The starting design is an 86-residue helical minibinder against the CI repressor from Acetobacter.

Target: MKTVHEIIAEMGGTRKAARLLSLPPSTVQSWKAKGRIPAERVLEIEAASGIDRACLRPDLFGDEQKVNEGIAA

Starting design: SEEEEEAEEAALMAEAAALEQQMPPEILRMLGTLLEKMAKSAGPEDFDPDTKKLIKKLKKKGGPKGRRLVDLHIELVARRAARRAQ

Modelled complex:
Amino acid sequence: MKTVHEIIAEMGGTRKAARLLSLPPSTVQSWKAKGRIPAERVLEIEAASGIDRACLRPDLFGDEQKVNEGIAA
Amino acid sequence: SEEEEEAEEAALMAEAAALEQQMPPEILRMLGTLLEKMAKSAGPEDFDPDTKKLIKKLKKKGGPKGRRLVDLHIELVARRAARRAQ
Repeated sequence: MKTVHEIIAEMGGTRKAARLLSLPPSTVQSWKAKGRIPAERVLEIEAASGIDRACLRPDLFGDEQKVNEGIAA
Repeated sequence: SEEEEEAEEAALMAEAAALEQQMPPEILRMLGTLLEKMAKSAGPEDFDPDTKKLIKKLKKKGGPKGRRLVDLHIELVARRAARRAQ
């Protein structure tokens, strides 16, 4: 699991992440305070960072959880 | 202005986040799939049939709060599409 702080650090920090996403730095800071990437930003952040959407929001993009195995492909 | 546009988006996002916290895991997985499908379209007028079907299904299964959540996301897609078209 990757924290929001780790995600933003991988993007080069709050100011750089905000620049890459064309958002105010205060918006990116709010994600860190909430501990959650907004659902509508996940694909955009994936494109900017290379971090898989399932790592950003496993509740939205994780596998269907139908199987008990941990075999993810 | 950019500030007004950002504030309006932030309000829509805050309401969506609040509704999202009230959704069961099945609805959240459907929302994730919907977000992927919507991202492939230039805007809401270009949603393909599979996307439209999922919107209807999600609105049905999600009840009034799920319906609102879907509508908020469609509005966010519309706003971003309009901005990118400029």

On binder helix 1, Met13 rests against the target's Pro38, Glu40 and Arg41, while Glu20 forms salt bridges with target Arg36 and Arg57. Helix 2 lays Leu28, Leu31 and Leu35 across target Ala39, Asp59, Leu60 and Phe61, and its Glu36 pairs with target Arg53. Helix 4 brings His73, Leu76 and Arg80 against target Glu40.

All structures and binding outcomes here are computed predictions, untested by experiment. Each round makes substitutions in the template, the best binder so far.

## Round 1

Q: What does E9R + E20R do on helix 1?

A: Predicted binding is greatly reduced. Binder Glu9 only grazes target Arg41, but Glu20 pairs with two target arginines, and the variant cannot be placed reliably. Charge repulsion is a plausible cause, though neither substitution is isolated.

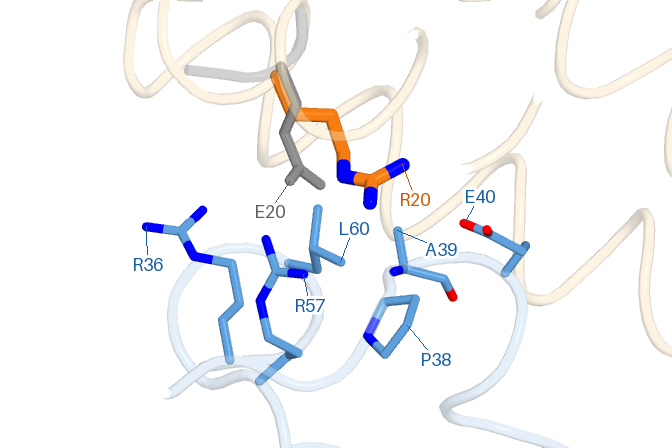
E20R overlaid on the template pose, with the old side chain gray, the new one orange, and target residues including Arg36 and Arg57 blue. The close-ups each come from a single predicted structure, whose polar contacts are dashed; some don't hold up in repeat predictions, and the text doesn't count them.

## Round 2

Q: How does L28M fare on helix 2?

A: It is predicted to be neutral. Methionine covers target Asp59 and Leu60 as leucine does, suggesting that either hydrophobic side chain fits. The template keeps leucine.

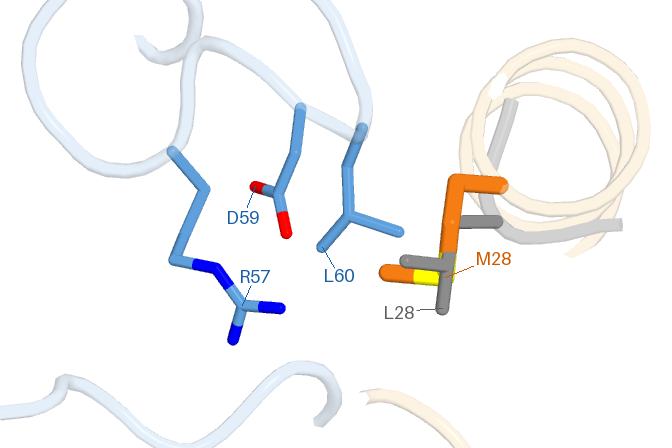
L28M beside target Arg57, Asp59 and Leu60.

## Round 3

Q: What follows from M13T on helix 1?

A: Predicted binding is improved. Threonine gives up methionine's contact with target Arg41, keeps those with Pro38 and Glu40, and adds a hydrogen bond to Glu40. A small hydroxyl-bearing side chain seems to suit this partly polar patch. M13T enters the template.

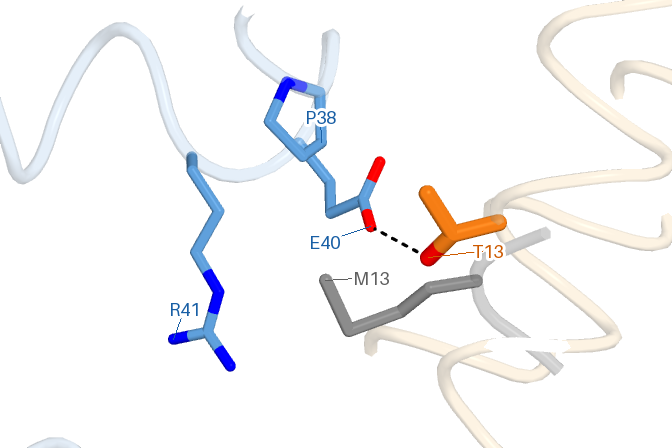
M13T with target Pro38, Glu40 and Arg41.

## Round 4

Q: What is the effect of E20W?

A: It is predicted to be strongly deleterious. In this template, Glu20 pairs with target Arg57, close to the like-charged Asp59. With tryptophan, no dependable binding mode emerges, probably because the salt bridge is gone, and perhaps also because of the ring's bulk.

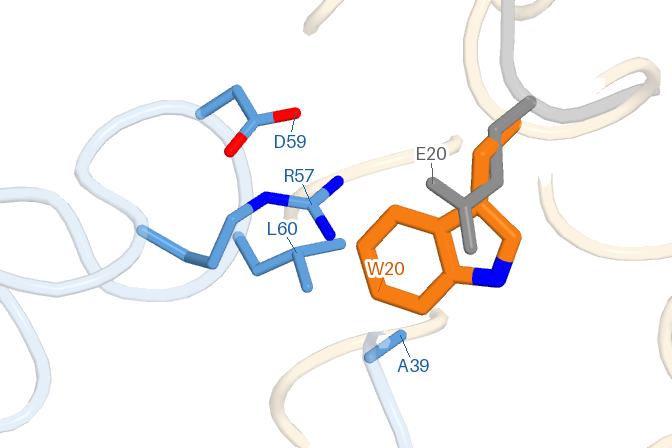
E20W overlaid near target Ala39, Arg57, Asp59 and Leu60.

## Round 5

Q: How does E20Q + L28M compare with the template?

A: The variant is expected to be a much weaker binder, and its placement is uncertain. Glutamine has roughly glutamate's shape but no charge to offer target Arg57. Since L28M alone is neutral in round 2, the missing charge is the likelier cause.

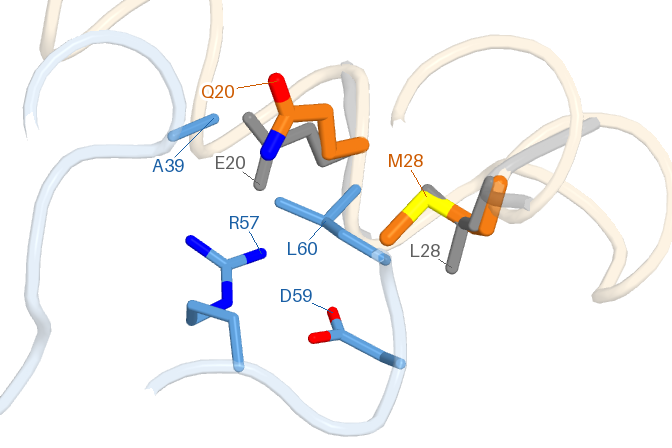
E20Q + L28M overlaid by target Arg57, Asp59 and Leu60.

## Round 6

Q: And E20G + L28V?

A: The predicted effect is strongly negative, with no settled pose. Glycine removes the bridge to target Arg57 and may loosen helix 1, while valine has less reach toward target Asp59 and Leu60. Either could contribute.

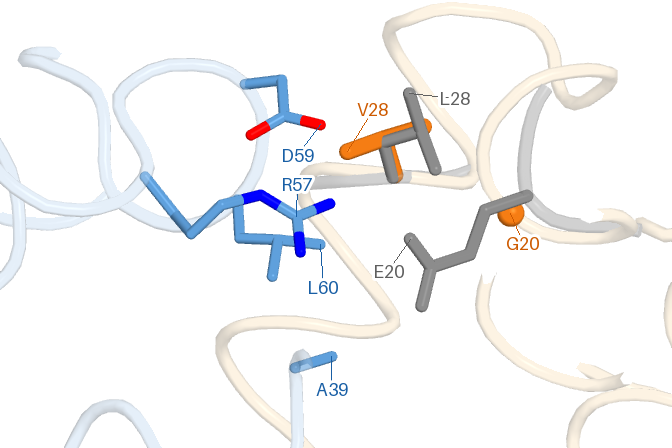
E20G + L28V overlaid near target Arg57, Asp59 and Leu60.

## Round 7

Q: What does K40A do on helix 2?

A: Predicted binding is essentially unchanged. Neither lysine nor alanine makes lasting contact with the target, which may explain the indifference. The template retains Lys40.

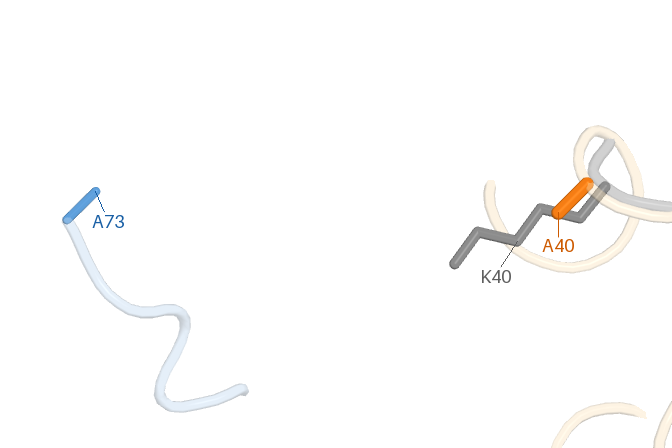
K40A with target Ala73.

## Round 8

Q: What happens with E20K + K37H?

A: Predicted binding is sharply reduced, and the model cannot position the binder with confidence. Binder Lys37, on helix 2, has no steady partner to lose, so suspicion falls on the new lysine, which replaces the acid facing target Arg57 with a positive charge.

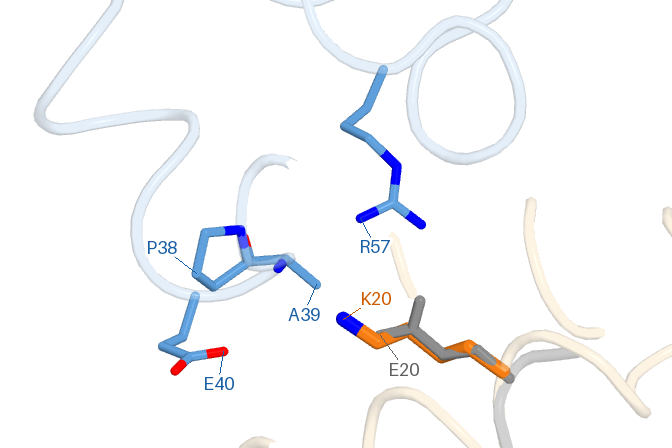
E20K overlaid among target Pro38, Ala39, Glu40 and Arg57.

## Round 9

Q: How does A39K fare on helix 2?

A: It is predicted to be highly deleterious. The binder's alanine just brushes target Leu43, whereas lysine lies against target Leu60 in a different pose. The original arrangement may not accommodate a long, charged side chain here.

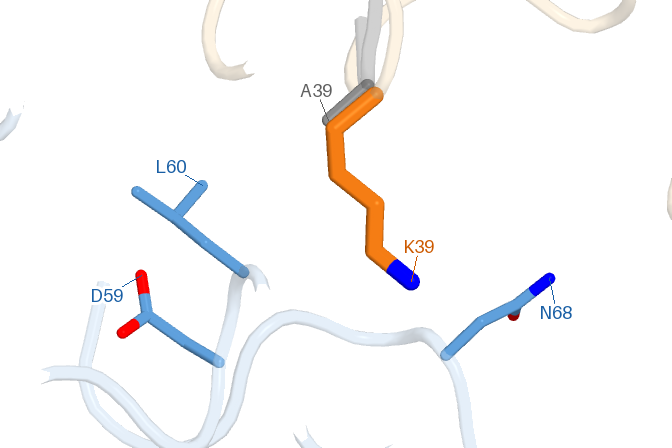
A39K near target Asp59, Leu60 and Asn68, with the template overlaid on the variant.

## Round 10

Q: What does E20R do by itself?

A: The predicted effect is negative. The bridge to target Arg57 disappears and the binder sits differently, its new arginine touching target Leu43 and pairing with Glu46, near the like-charged Arg53. These contacts apparently do not make up for the original arrangement.

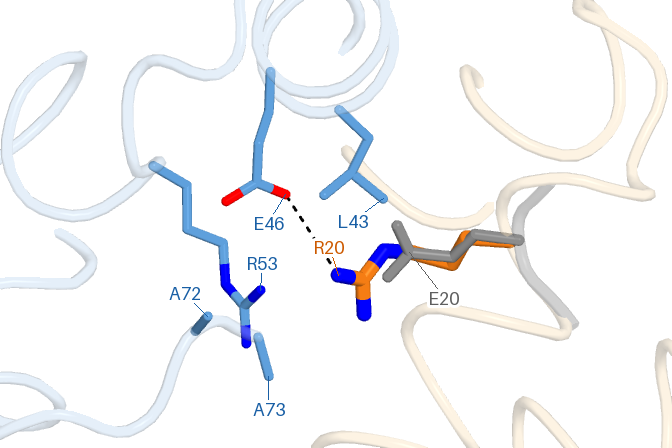
E20R near target Leu43, Glu46 and Arg53, with the template overlaid on the variant.

## Round 11

Q: What comes of E20Y + R29Y?

A: A far weaker binder is expected. In the template, Glu20 pairs with target Arg57, and Arg29 on helix 2 leans on target Glu64; the variant has no trustworthy pose. Losing the acid would fit the earlier rounds, though R29Y may contribute.

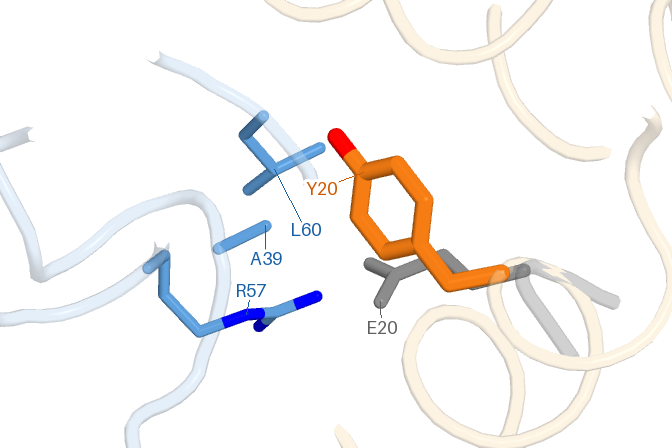
E20Y overlaid beside target Ala39, Arg57 and Leu60.

## Round 12

Q: What happens with A14E + E36Y?

A: The pair is predicted to be beneficial. On helix 1, where alanine has no steady contact, Glu14 lies against target Lys34 and forms salt bridges with it and Arg36. On helix 2, Tyr36 trades a salt bridge to target Arg53 and contact with Phe61 for packing against Leu43 and Arg53. The gain could come from charge pairing, aromatic packing or both, and both substitutions join the template.

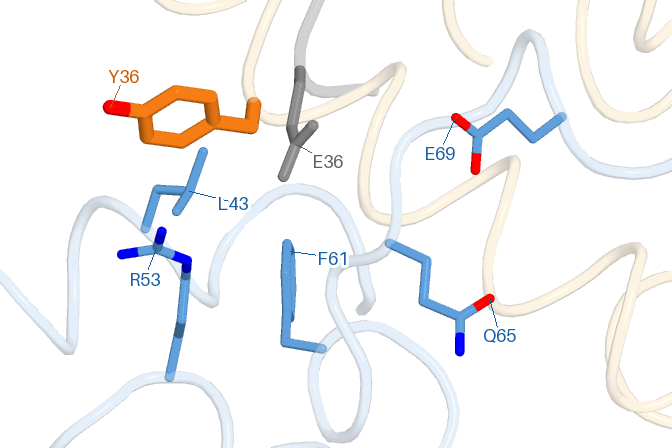
E36Y with target Leu43, Arg53 and Phe61.

## Round 13

Q: What is the effect of A42P + D46S?

A: The predicted effect is neutral. Both positions lie in a binder loop and make no consistent target contact before or after. Neither substitution is kept.

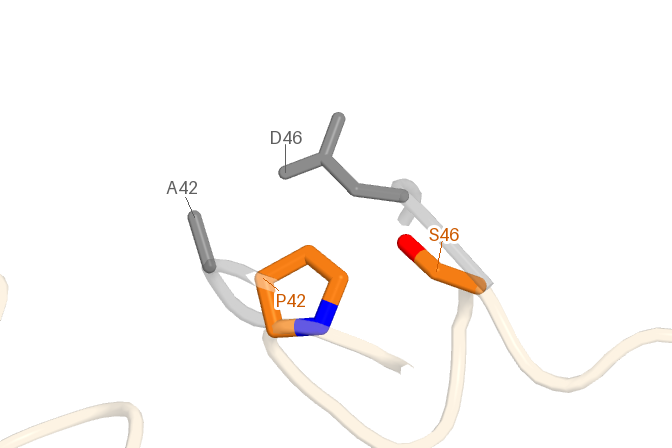
A42P + D46S, with no target residue near enough to draw.

## Round 14

Q: How does R80H fare on helix 4?

A: The variant is expected to be a stronger binder. Arginine forms a salt bridge with target Glu40 but sits near the positive Arg41. Histidine gives up that bridge and hydrogen-bonds to target Arg41, so this mostly uncharged ring may turn a repulsion into a useful contact. R80H is carried forward.

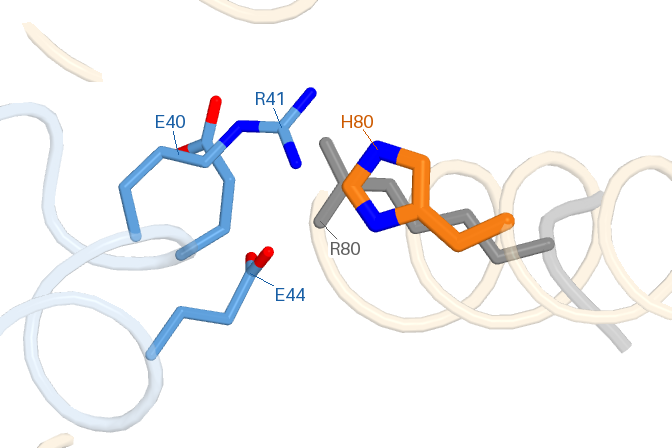
R80H beside target Glu40, Arg41 and Glu44.

## Round 15

Q: What follows from L31R on helix 2?

A: Predicted binding is greatly reduced. Binder Leu31 nestles against target Leu60, and with arginine no reliable complex is modelled. Forcing a charge into a hydrophobic contact is the likely cost.

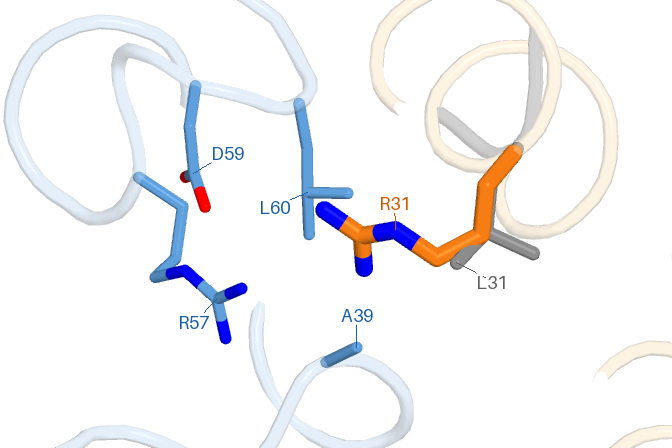
L31R overlaid near target Ala39, Arg57, Asp59 and Leu60.

## Round 16

Q: How does E14R + E20D compare with the template?

A: It is predicted to be severely deleterious, leaving the pose undetermined. Binder Arg14 would face target Lys34 and Arg36 with a like charge, while Asp20 stays acidic but may fall short of target Arg57. Their effects cannot be separated.

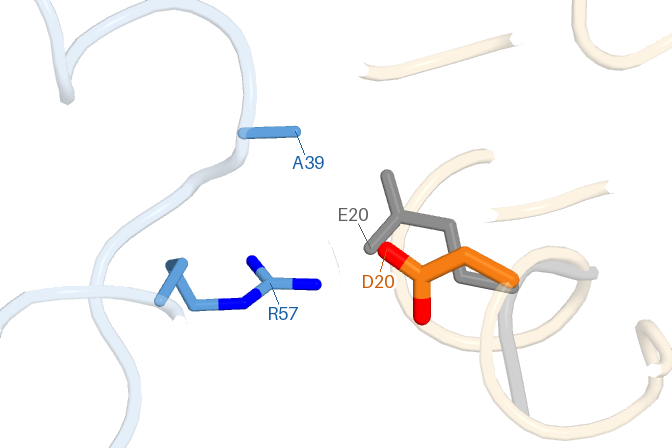
E20D overlaid beside target Ala39 and Arg57.

## Round 17

Q: What does R29E + H73Q do?

A: Predicted binding is reduced. Binder Arg29 now rests on target Asp63, and its replacement brings a negative charge near target Glu64. Position 73, on helix 4, only skims target Ala39 and Glu40 either way.

Elsewhere, binder Thr13 loses its packing against target Glu40, binder Tyr36 leaves target Leu43, and binder Glu20 nears target Asp59. Repulsion at position 29 may shift the interface, but H73Q cannot be excluded.

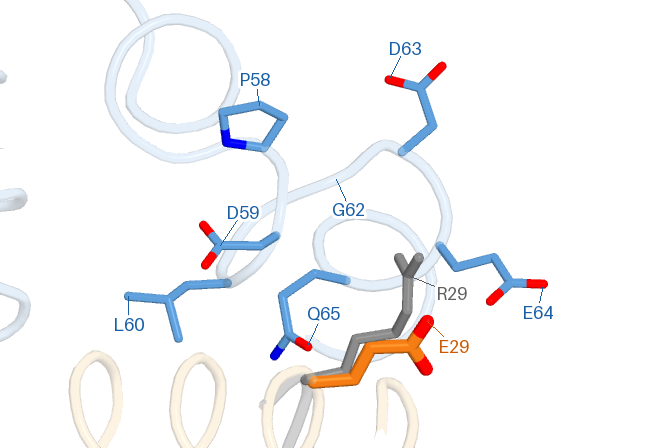
R29E with target Asp59, Asp63 and Glu64.

## The resulting design

The best design is the template from round 14, carrying M13T + A14E + E36Y + R80H. Its predicted binding is much improved over the start, and its interface is modelled with confidence.

Final design: SEEEEEAEEAALTEEAAALEQQMPPEILRMLGTLLYKMAKSAGPEDFDPDTKKLIKKLKKKGGPKGRRLVDLHIELVARHAARRAQ

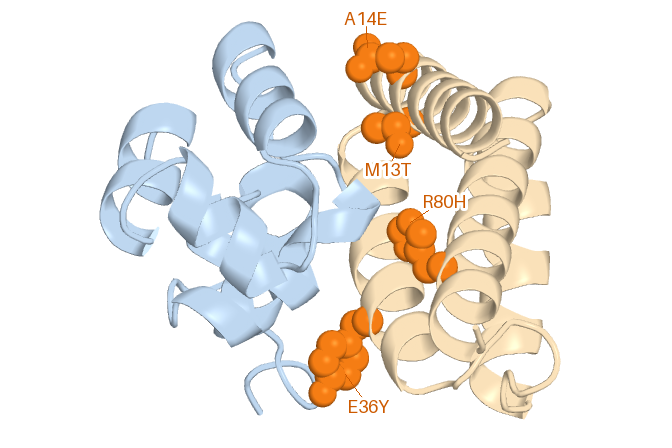
The whole final complex, with the target pale blue, the binder pale orange and the substituted side chains as orange spheres.

## What this target wants

On binder helix 1, the predictions favor acids facing the target's basic residues: Glu9 with Arg41, Glu14 with Lys34 and Arg36, and especially Glu20 with Arg57. Every variant that replaces Glu20 is predicted to bind more weakly. Between these acids sit small side chains, Thr13 hydrogen-bonding to target Glu40 and Ala17 touching target Arg36.

On helix 2, they favor hydrophobic side chains: Leu28 and Leu31 against target Leu60, and Leu35 against target Ala39. Binder Arg29 meets target Asp63, and Tyr36, tested only alongside Glu14, covers target Leu43 and Arg53. On helix 4, Leu76 rests on target Glu40, and histidine is preferred to arginine at position 80, beside target Arg41.

The predictions argue against removing the binder's acid at position 20, placing long positive side chains at 31 or 39 and, less certainly, putting an acid at 29 or a base at 14.